# Refining a minibinder against an HNH endonuclease

A lone tryptophan stands out at this site on an HNH endonuclease, among histidines, cysteines, leucines and arginines.

Target sequence: MIGECPLCHRWLPLERHHIFGGSCRRKSEQYGLVIGLCHWCHNEPPHGAHHNAQTALALHQYGQRKWMEEQGGTIDDFRREFGRNYL

Starting minibinder, 90 residues long: SKEERFIEAFRGAGVGATALVLAQGIEGDSEKSAEILIKVMEAIAKKEGLEKEAKKIKEALLKKVEGKNLSYSETYHLMIEAIREVMPNQ

Predicted complex (target, then binder):
Amino acid sequence: MIGECPLCHRWLPLERHHIFGGSCRRKSEQYGLVIGLCHWCHNEPPHGAHHNAQTALALHQYGQRKWMEEQGGTIDDFRREFGRNYL
Amino acid sequence: SKEERFIEAFRGAGVGATALVLAQGIEGDSEKSAEILIKVMEAIAKKEGLEKEAKKIKEALLKKVEGKNLSYSETYHLMIEAIREVMPNQ
Repeated sequence: MIGECPLCHRWLPLERHHIFGGSCRRKSEQYGLVIGLCHWCHNEPPHGAHHNAQTALALHQYGQRKWMEEQGGTIDDFRREFGRNYL
Repeated sequence: SKEERFIEAFRGAGVGATALVLAQGIEGDSEKSAEILIKVMEAIAKKEGLEKEAKKIKEALLKKVEGKNLSYSETYHLMIEAIREVMPNQ
């Protein structure tokens, strides 16, 4: 699917990025914590989410805030559900 | 073109700034959005020796956002428009 990348604002094919990966990938899907990113912002140095700790942390913080707002949950609720606090 | 090269540099350099906007939840803060984007544009212009153009681009953006309550995304696209207005095609 082609669209505007939310990080670089180029109009490009978007790849699904599960904001919380690994053991939390299914929870990311369950709660709709998936963001479309272009290839460069998803999986390419120097800025991609999988290659840049600042980008990854920012997306984790965004995802945590989104979850807490939508679920009406606290930081402790998020930590219980996702295993850590990113804020 | 010189315009297109500047815009592509802006998009690349702006990734970090955009990530911080998302992390801080300030997508709806019109004043902070303009401030952040102006700083990114000015940094690129300084590296390129285009400080006169940066002043004009800033003035154009500020005029476009005056009296409006815009999202970061809306302000981002107005910055692109401001760059295109000031930077001539080759």

That tryptophan, target Trp40, lay in a helix. The site also included a loop and strand running from Pro6 to Arg10, a loop bearing His47, and a helical stretch from Gln54 to Arg65. The binder faced it with helices 1 and 4.

In each round, a script made replacements in the current lead, the best design up to that point. All structures and binding outcomes here were predicted, not measured.

## Round 1: Y76V

Y76V shortened a tyrosine in binder helix 4 that hydrogen-bonded to the backbone of target Cys8 and rested against His9. Compared with the starting design, it produced looser predicted binding. The variant could not be placed reliably on the target, perhaps because valine has neither the ring nor the hydroxyl of tyrosine.

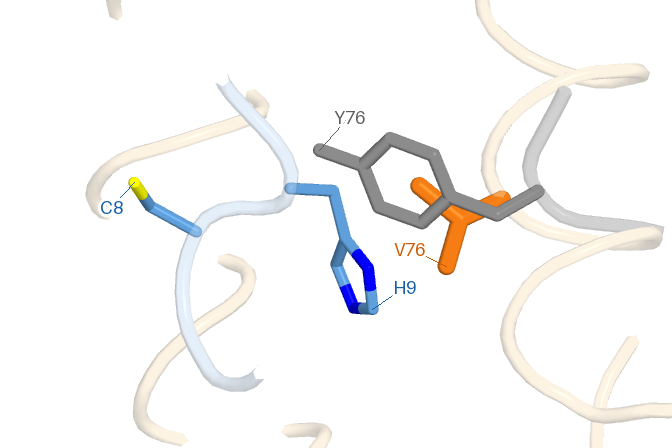
Y76V beside target Cys8 and His9, with the old side chain gray, the new one orange and target residues blue. Dashes in these pictures mark polar contacts in a single prediction; the text goes by what most predictions agree on, which may be fewer bonds.

## Round 2: I44V

I44V trimmed a residue in binder helix 2 that had no lasting contact with the target. The variant gained predicted affinity and became the current lead. Valine made no steady contact either, so the interface did not explain the gain.

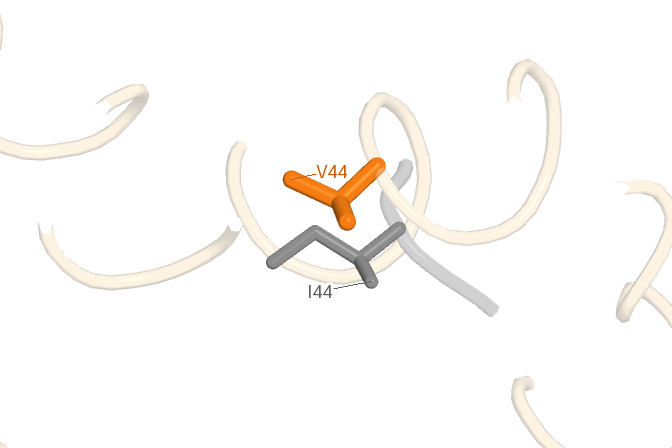
I44V, with no target residue close enough to draw.

## Round 3: L22Y and A23L

L22Y and A23L enlarged neighbors in binder helix 1. Leu22 had leaned on target Tyr62, while Ala23 touched target Ala58 and hydrogen-bonded through its backbone to Arg65. With both replacements, computed affinity fell sharply. No dependable binding arrangement emerged. Crowding against the target helix was a plausible cause, though neither replacement could be blamed individually.

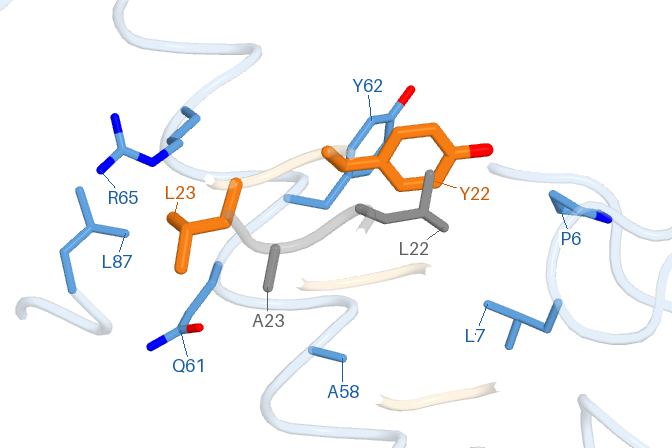
L22Y and A23L among target Pro6, Leu7, Ala58, Gln61, Tyr62, Arg65 and Leu87.

## Round 4: R11G and A19V

R11G and A19V both altered helix 1. Binder Arg11 had hydrogen-bonded to the backbone of target Cys8 and lain against Arg10 despite their like charges, and binder Ala19 had grazed target Leu7 and Ala58. Relative to the current lead, the pair was predicted to bind far worse. Its position on the target was uncertain. Lost arginine contacts, a more flexible helix or valine's bulk could each have contributed.

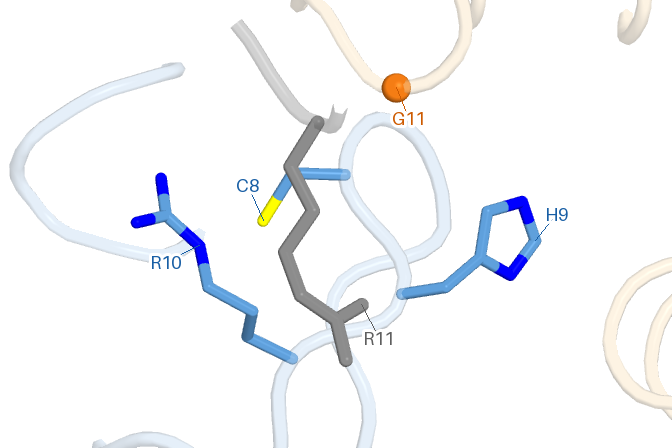
R11G beside target Cys8, His9 and Arg10.

## Round 5: E8L and A19S

In binder helix 1, E8L replaced a glutamate that formed a salt bridge with target Arg10, and A19S added a hydroxyl near target Leu7 and Ala58. The variant was expected to bind more weakly than the current lead. Its contacts could not be assigned with confidence. Losing the charge pair or putting a polar group in nonpolar surroundings might have been responsible.

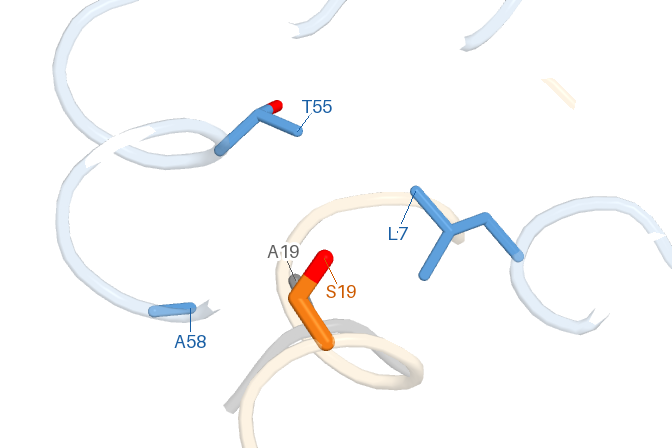
A19S near target Leu7, Thr55 and Ala58.

## Round 6: T18S and L61F

T18S removed a methyl group from a binder helix 1 residue resting on target Leu7, while L61F changed a helix 3 residue with no steady target contact. Together they produced tighter predicted binding, and both were carried forward.

Binder Ser18 still touched target Leu7 and now hydrogen-bonded to its backbone and to His9. Binder Tyr72 also settled against target His9, and binder His77 against target Glu4 and His9. The smaller serine may have positioned its hydroxyl better, although Phe61, still without steady target contact, could have helped through the binder's fold.

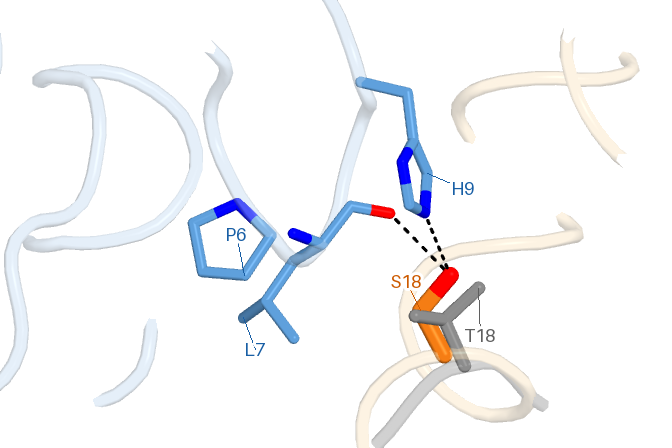
T18S beside target Pro6, Leu7 and His9.

## Round 7: G14A

G14A added a methyl group where binder helix 1 only brushed target Leu7. The variant lost predicted affinity. Alanine made the same glancing contact, leaving no clear explanation at the interface.

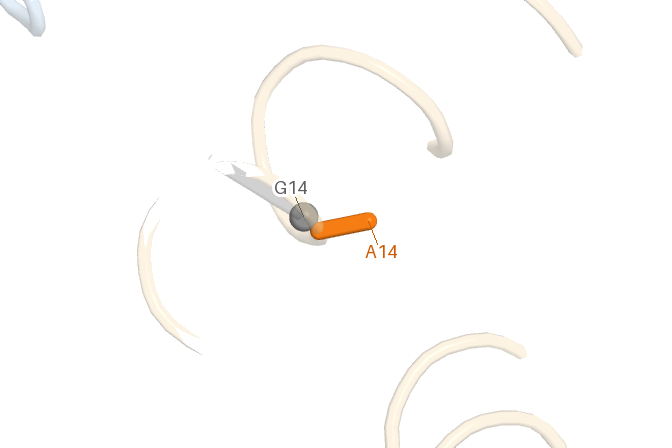
G14A, with no target residue within drawing range.

## Round 8: G16N

G16N put an amide side chain at a binder helix 1 position that had no persistent target contact. With it, modelled affinity rose greatly, and the variant became the current lead.

Binder Asn16 lay against target Gln54 and hydrogen-bonded to its backbone. Binder Ala19, Leu20 and Tyr76 also gained packing against target Leu59, Ala58 and Cys8, respectively. The amide probably supplied an anchor that seated the surrounding surface more snugly.

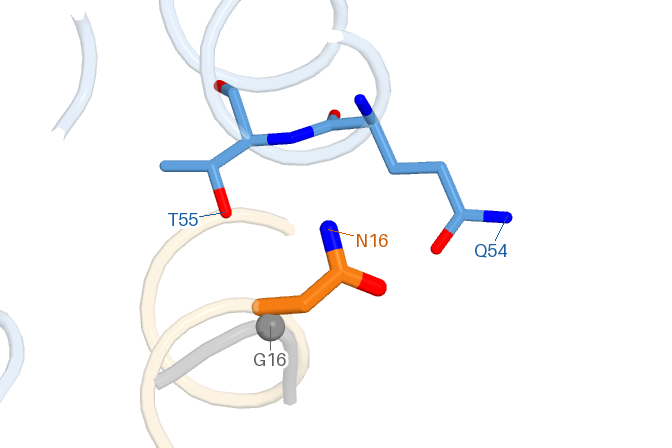
G16N beside target Gln54 and Thr55.

## Round 9: R11F and H77E

R11F and H77E changed both contacting helices. Binder Arg11 had hydrogen-bonded to the backbone of target Cys8 and touched Arg10 and Trp40, while binder His77 hydrogen-bonded to target Glu4 and touched His9. Relative to the current lead, the pair was predicted to bind much worse.

Phe11 retained only the Arg10 contact, Glu77 had no steady partner, and binder Asn16, Ala19 and Tyr76 lost packing. The missing hydrogen bonds likely mattered, as might repulsion between Glu77 and target Glu4.

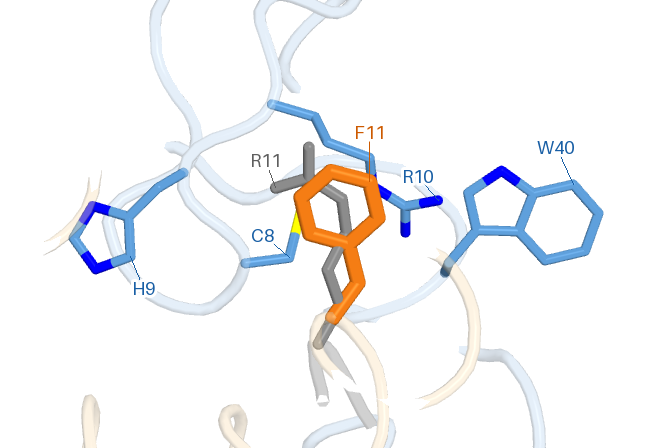
R11F near target Cys8, His9, Arg10 and Trp40.

## Round 10: A23V

A23V enlarged the binder alanine that touched target Ala58 and made a backbone hydrogen bond to Arg65. The variant was expected to bind far more weakly than the current lead.

Valine reached target Ala58, Gln61 and Tyr62, but the hydrogen bond disappeared, and binder Val15 and Ala19 lost target Cys41 and Leu59, respectively. A branched side chain may have wedged the helices apart, adding local contacts at the expense of the wider fit.

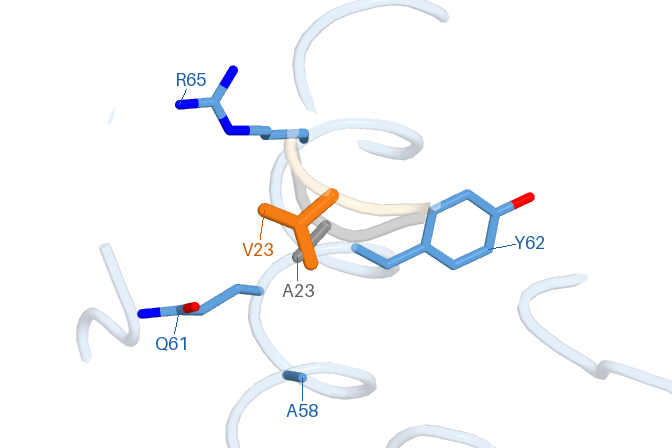
A23V among target Ala58, Gln61, Tyr62 and Arg65.

## Round 11: G12D

G12D introduced a negative charge in binder helix 1, where the glycine backbone had hydrogen-bonded to target His47. Compared with the current lead, it produced looser computed binding.

Asp12 formed a salt bridge with target Arg10, as did binder Glu8, and binder Arg11 and Val15 gained contacts nearby. However, the hydrogen bonds to target His47 and Gln54 vanished, along with packing by binder Ala19 and Leu20. The new charge pairs apparently did not repay those losses.

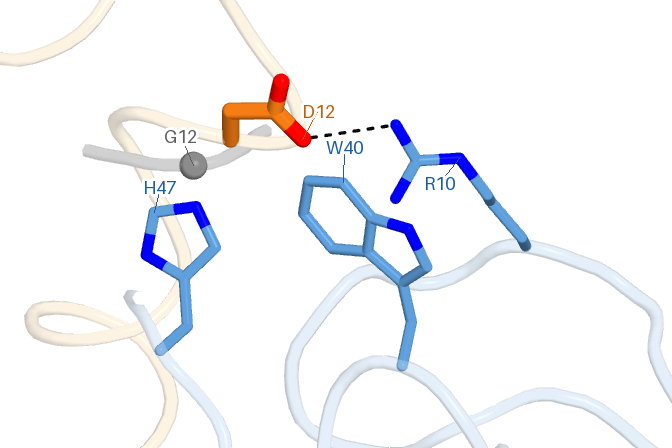
G12D near target Arg10, Trp40 and His47.

## Round 12: L22E

L22E put a carboxylate in place of the binder leucine lying against target Tyr62. The variant lost a great deal of predicted affinity. Glutamate still touched Tyr62, and binder Glu8 gained a salt bridge to target Arg10, but binder Asn16, Ala19 and Tyr76 lost packing. This largely nonpolar patch probably offered little compensation for stripping water from a charge.

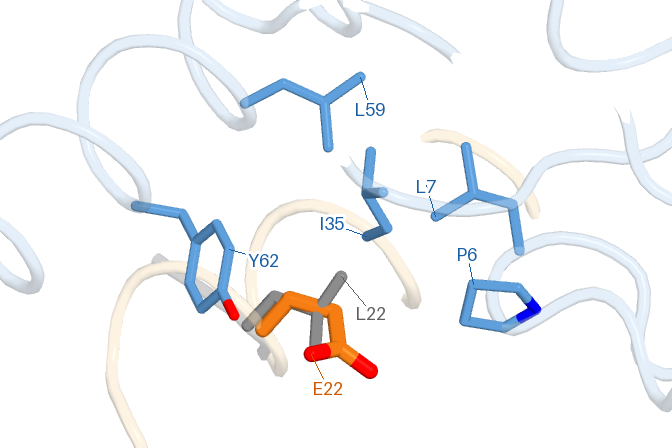
L22E among target Pro6, Leu7, Ile35, Leu59 and Tyr62.

## Round 13: G12Y and L22V

G12Y added a ring where the binder backbone bonded to target His47, and L22V shortened the side chain resting on target Tyr62. With both, predicted affinity fell steeply.

Tyr12 traded the hydrogen bond for contact with target Pro46 and His47, while Val22 still met Tyr62. Binder Asn16 switched its hydrogen bond from target Gln54 to Thr55, and binder Val15 and Ala19 lost packing. Either replacement could have shifted helix 1.

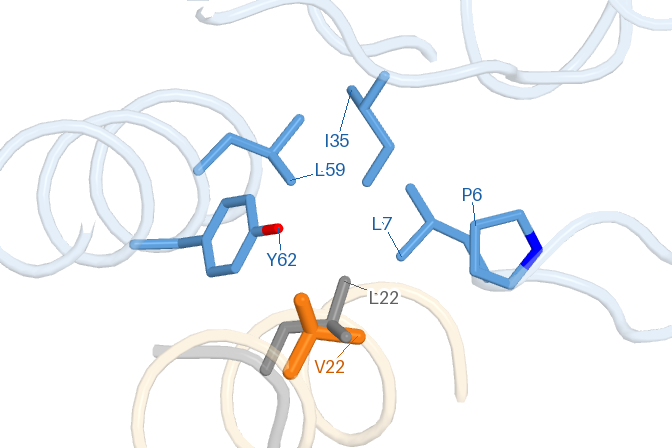
L22V among target Pro6, Leu7, Ile35, Leu59 and Tyr62.

## Round 14: I57M

I57M changed a binder helix 3 residue with no sustained target contact. The variant was predicted to bind about the same as the current lead and was not kept. Methionine found no steady partner either, suggesting that this position tolerated a nonpolar exchange.

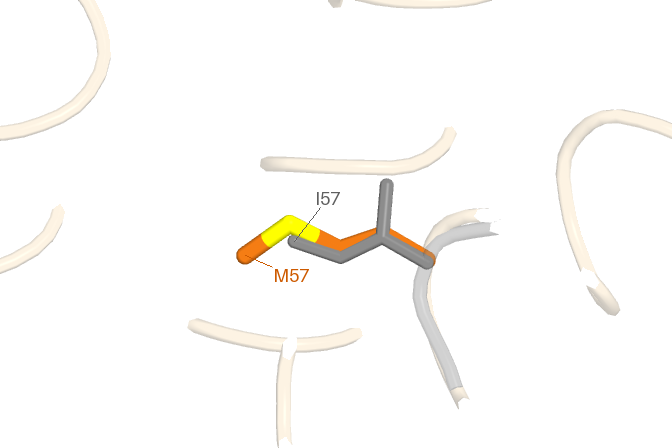
I57M, with no target residue near enough to show.

## Round 15: G12F

G12F placed an aromatic ring on the binder residue whose backbone bonded to target His47. The variant was expected to bind more weakly than the current lead. Phe12 touched target Pro46 and His47, but the hydrogen bond was lost, as was packing by binder Val15, Asn16 and Ala19. As with aspartate and tyrosine, a side chain here seemed to disturb how the helix sat.

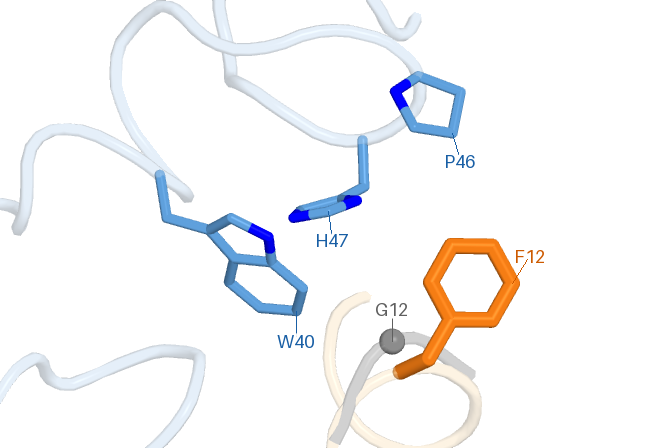
G12F near target Trp40, Pro46 and His47.

## Round 16: Y72H

Y72H replaced a binder helix 4 tyrosine that leaned on target His9. It produced looser modelled binding than the current lead. The new histidine only grazed His9, probably because its smaller, more polar ring covered that residue less well.

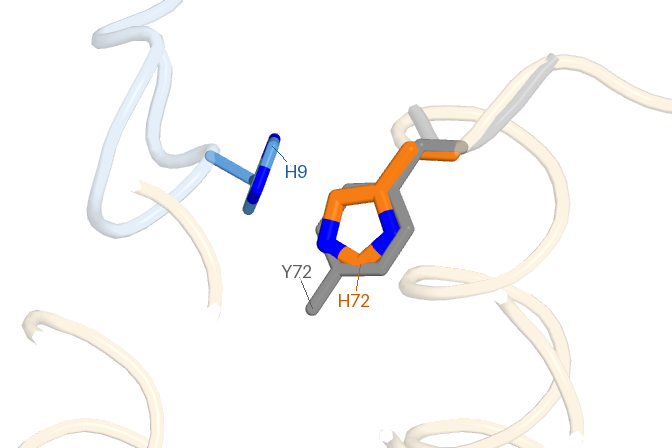
Y72H beside target His9.

## Round 17: L22G

L22G removed the binder side chain that lay against target Tyr62. The variant suffered a large loss of predicted affinity. Glycine scarcely reached Tyr62, and binder Tyr76 lost its packing against target Cys8. The replacement likely left nonpolar surface uncovered and may also have destabilized helix 1.

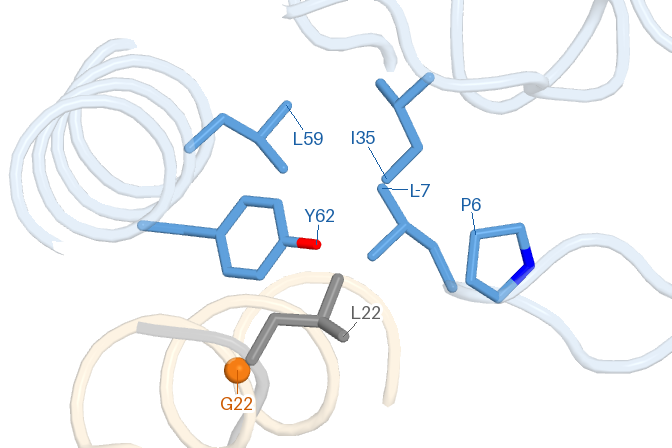
L22G among target Pro6, Leu7, Ile35, Leu59 and Tyr62.

## Round 18: Y72V and Y76L

Y72V and Y76L exchanged two rings in binder helix 4 for aliphatic side chains. Both tyrosines had touched target His9, and Tyr76 also lay against Cys8 and hydrogen-bonded to its backbone. With the pair, computed affinity dropped sharply. No trustworthy placement emerged, but the result agreed with rounds 1 and 16 in suggesting that tyrosines suited this surface.

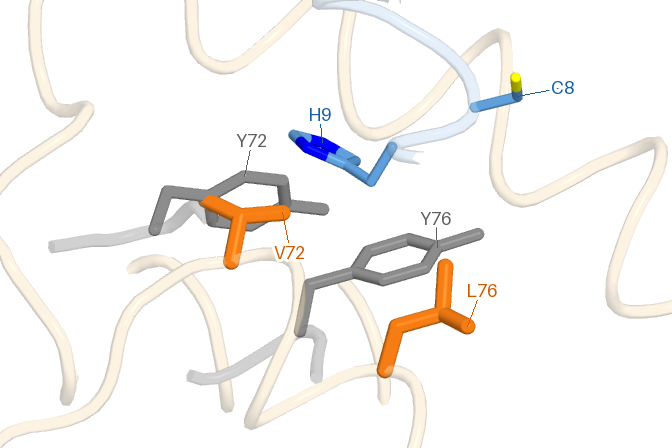
Y72V and Y76L beside target Cys8 and His9.

## What this target wants from a binder

The best design was the lead from round 8, which carried I44V, T18S, L61F and G16N. It had a confidently modelled interface and was predicted to bind far better than the starting design.

Final sequence: SKEERFIEAFRGAGVNASALVLAQGIEGDSEKSAEILIKVMEAVAKKEGLEKEAKKIKEAFLKKVEGKNLSYSETYHLMIEAIREVMPNQ

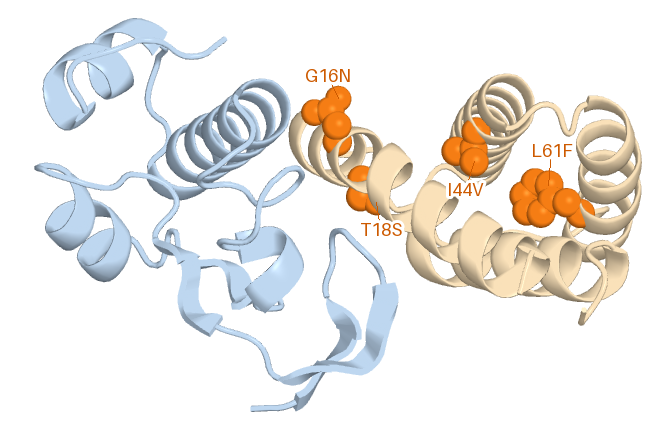
The final complex, with the target pale blue, the binder pale orange and side chains that differ from the start as orange spheres.

The predictions favor a closely seated helix 1, with glycine at binder positions 12 and 14 and alanine at 23. They favor compact polar side chains that reach the target backbone: Asn16 at target Gln54, and Ser18 at target Leu7, although serine was tested only alongside L61F. Position 22 appears to need a nonpolar side chain of leucine's size against target Tyr62. Binder Arg11 and Val15 covered target Trp40, but the former was replaced only in paired changes and the latter never.

On helix 4, the predictions favor tyrosines at 72 and 76 around target His9, with Tyr76 bonding to the Cys8 backbone. Binder His77 supplied a hydrogen bond to target Glu4, though its contribution was not isolated. Away from the interface, valine is favored at 44 for reasons the contacts did not reveal.

The predictions argue against adding bulk at binder positions 12, 14 or 23, charging or removing the side chain at 22, and shrinking the helix 4 tyrosines. They also discourage buying a new local contact at the cost of existing backbone hydrogen bonds and packing along helix 1.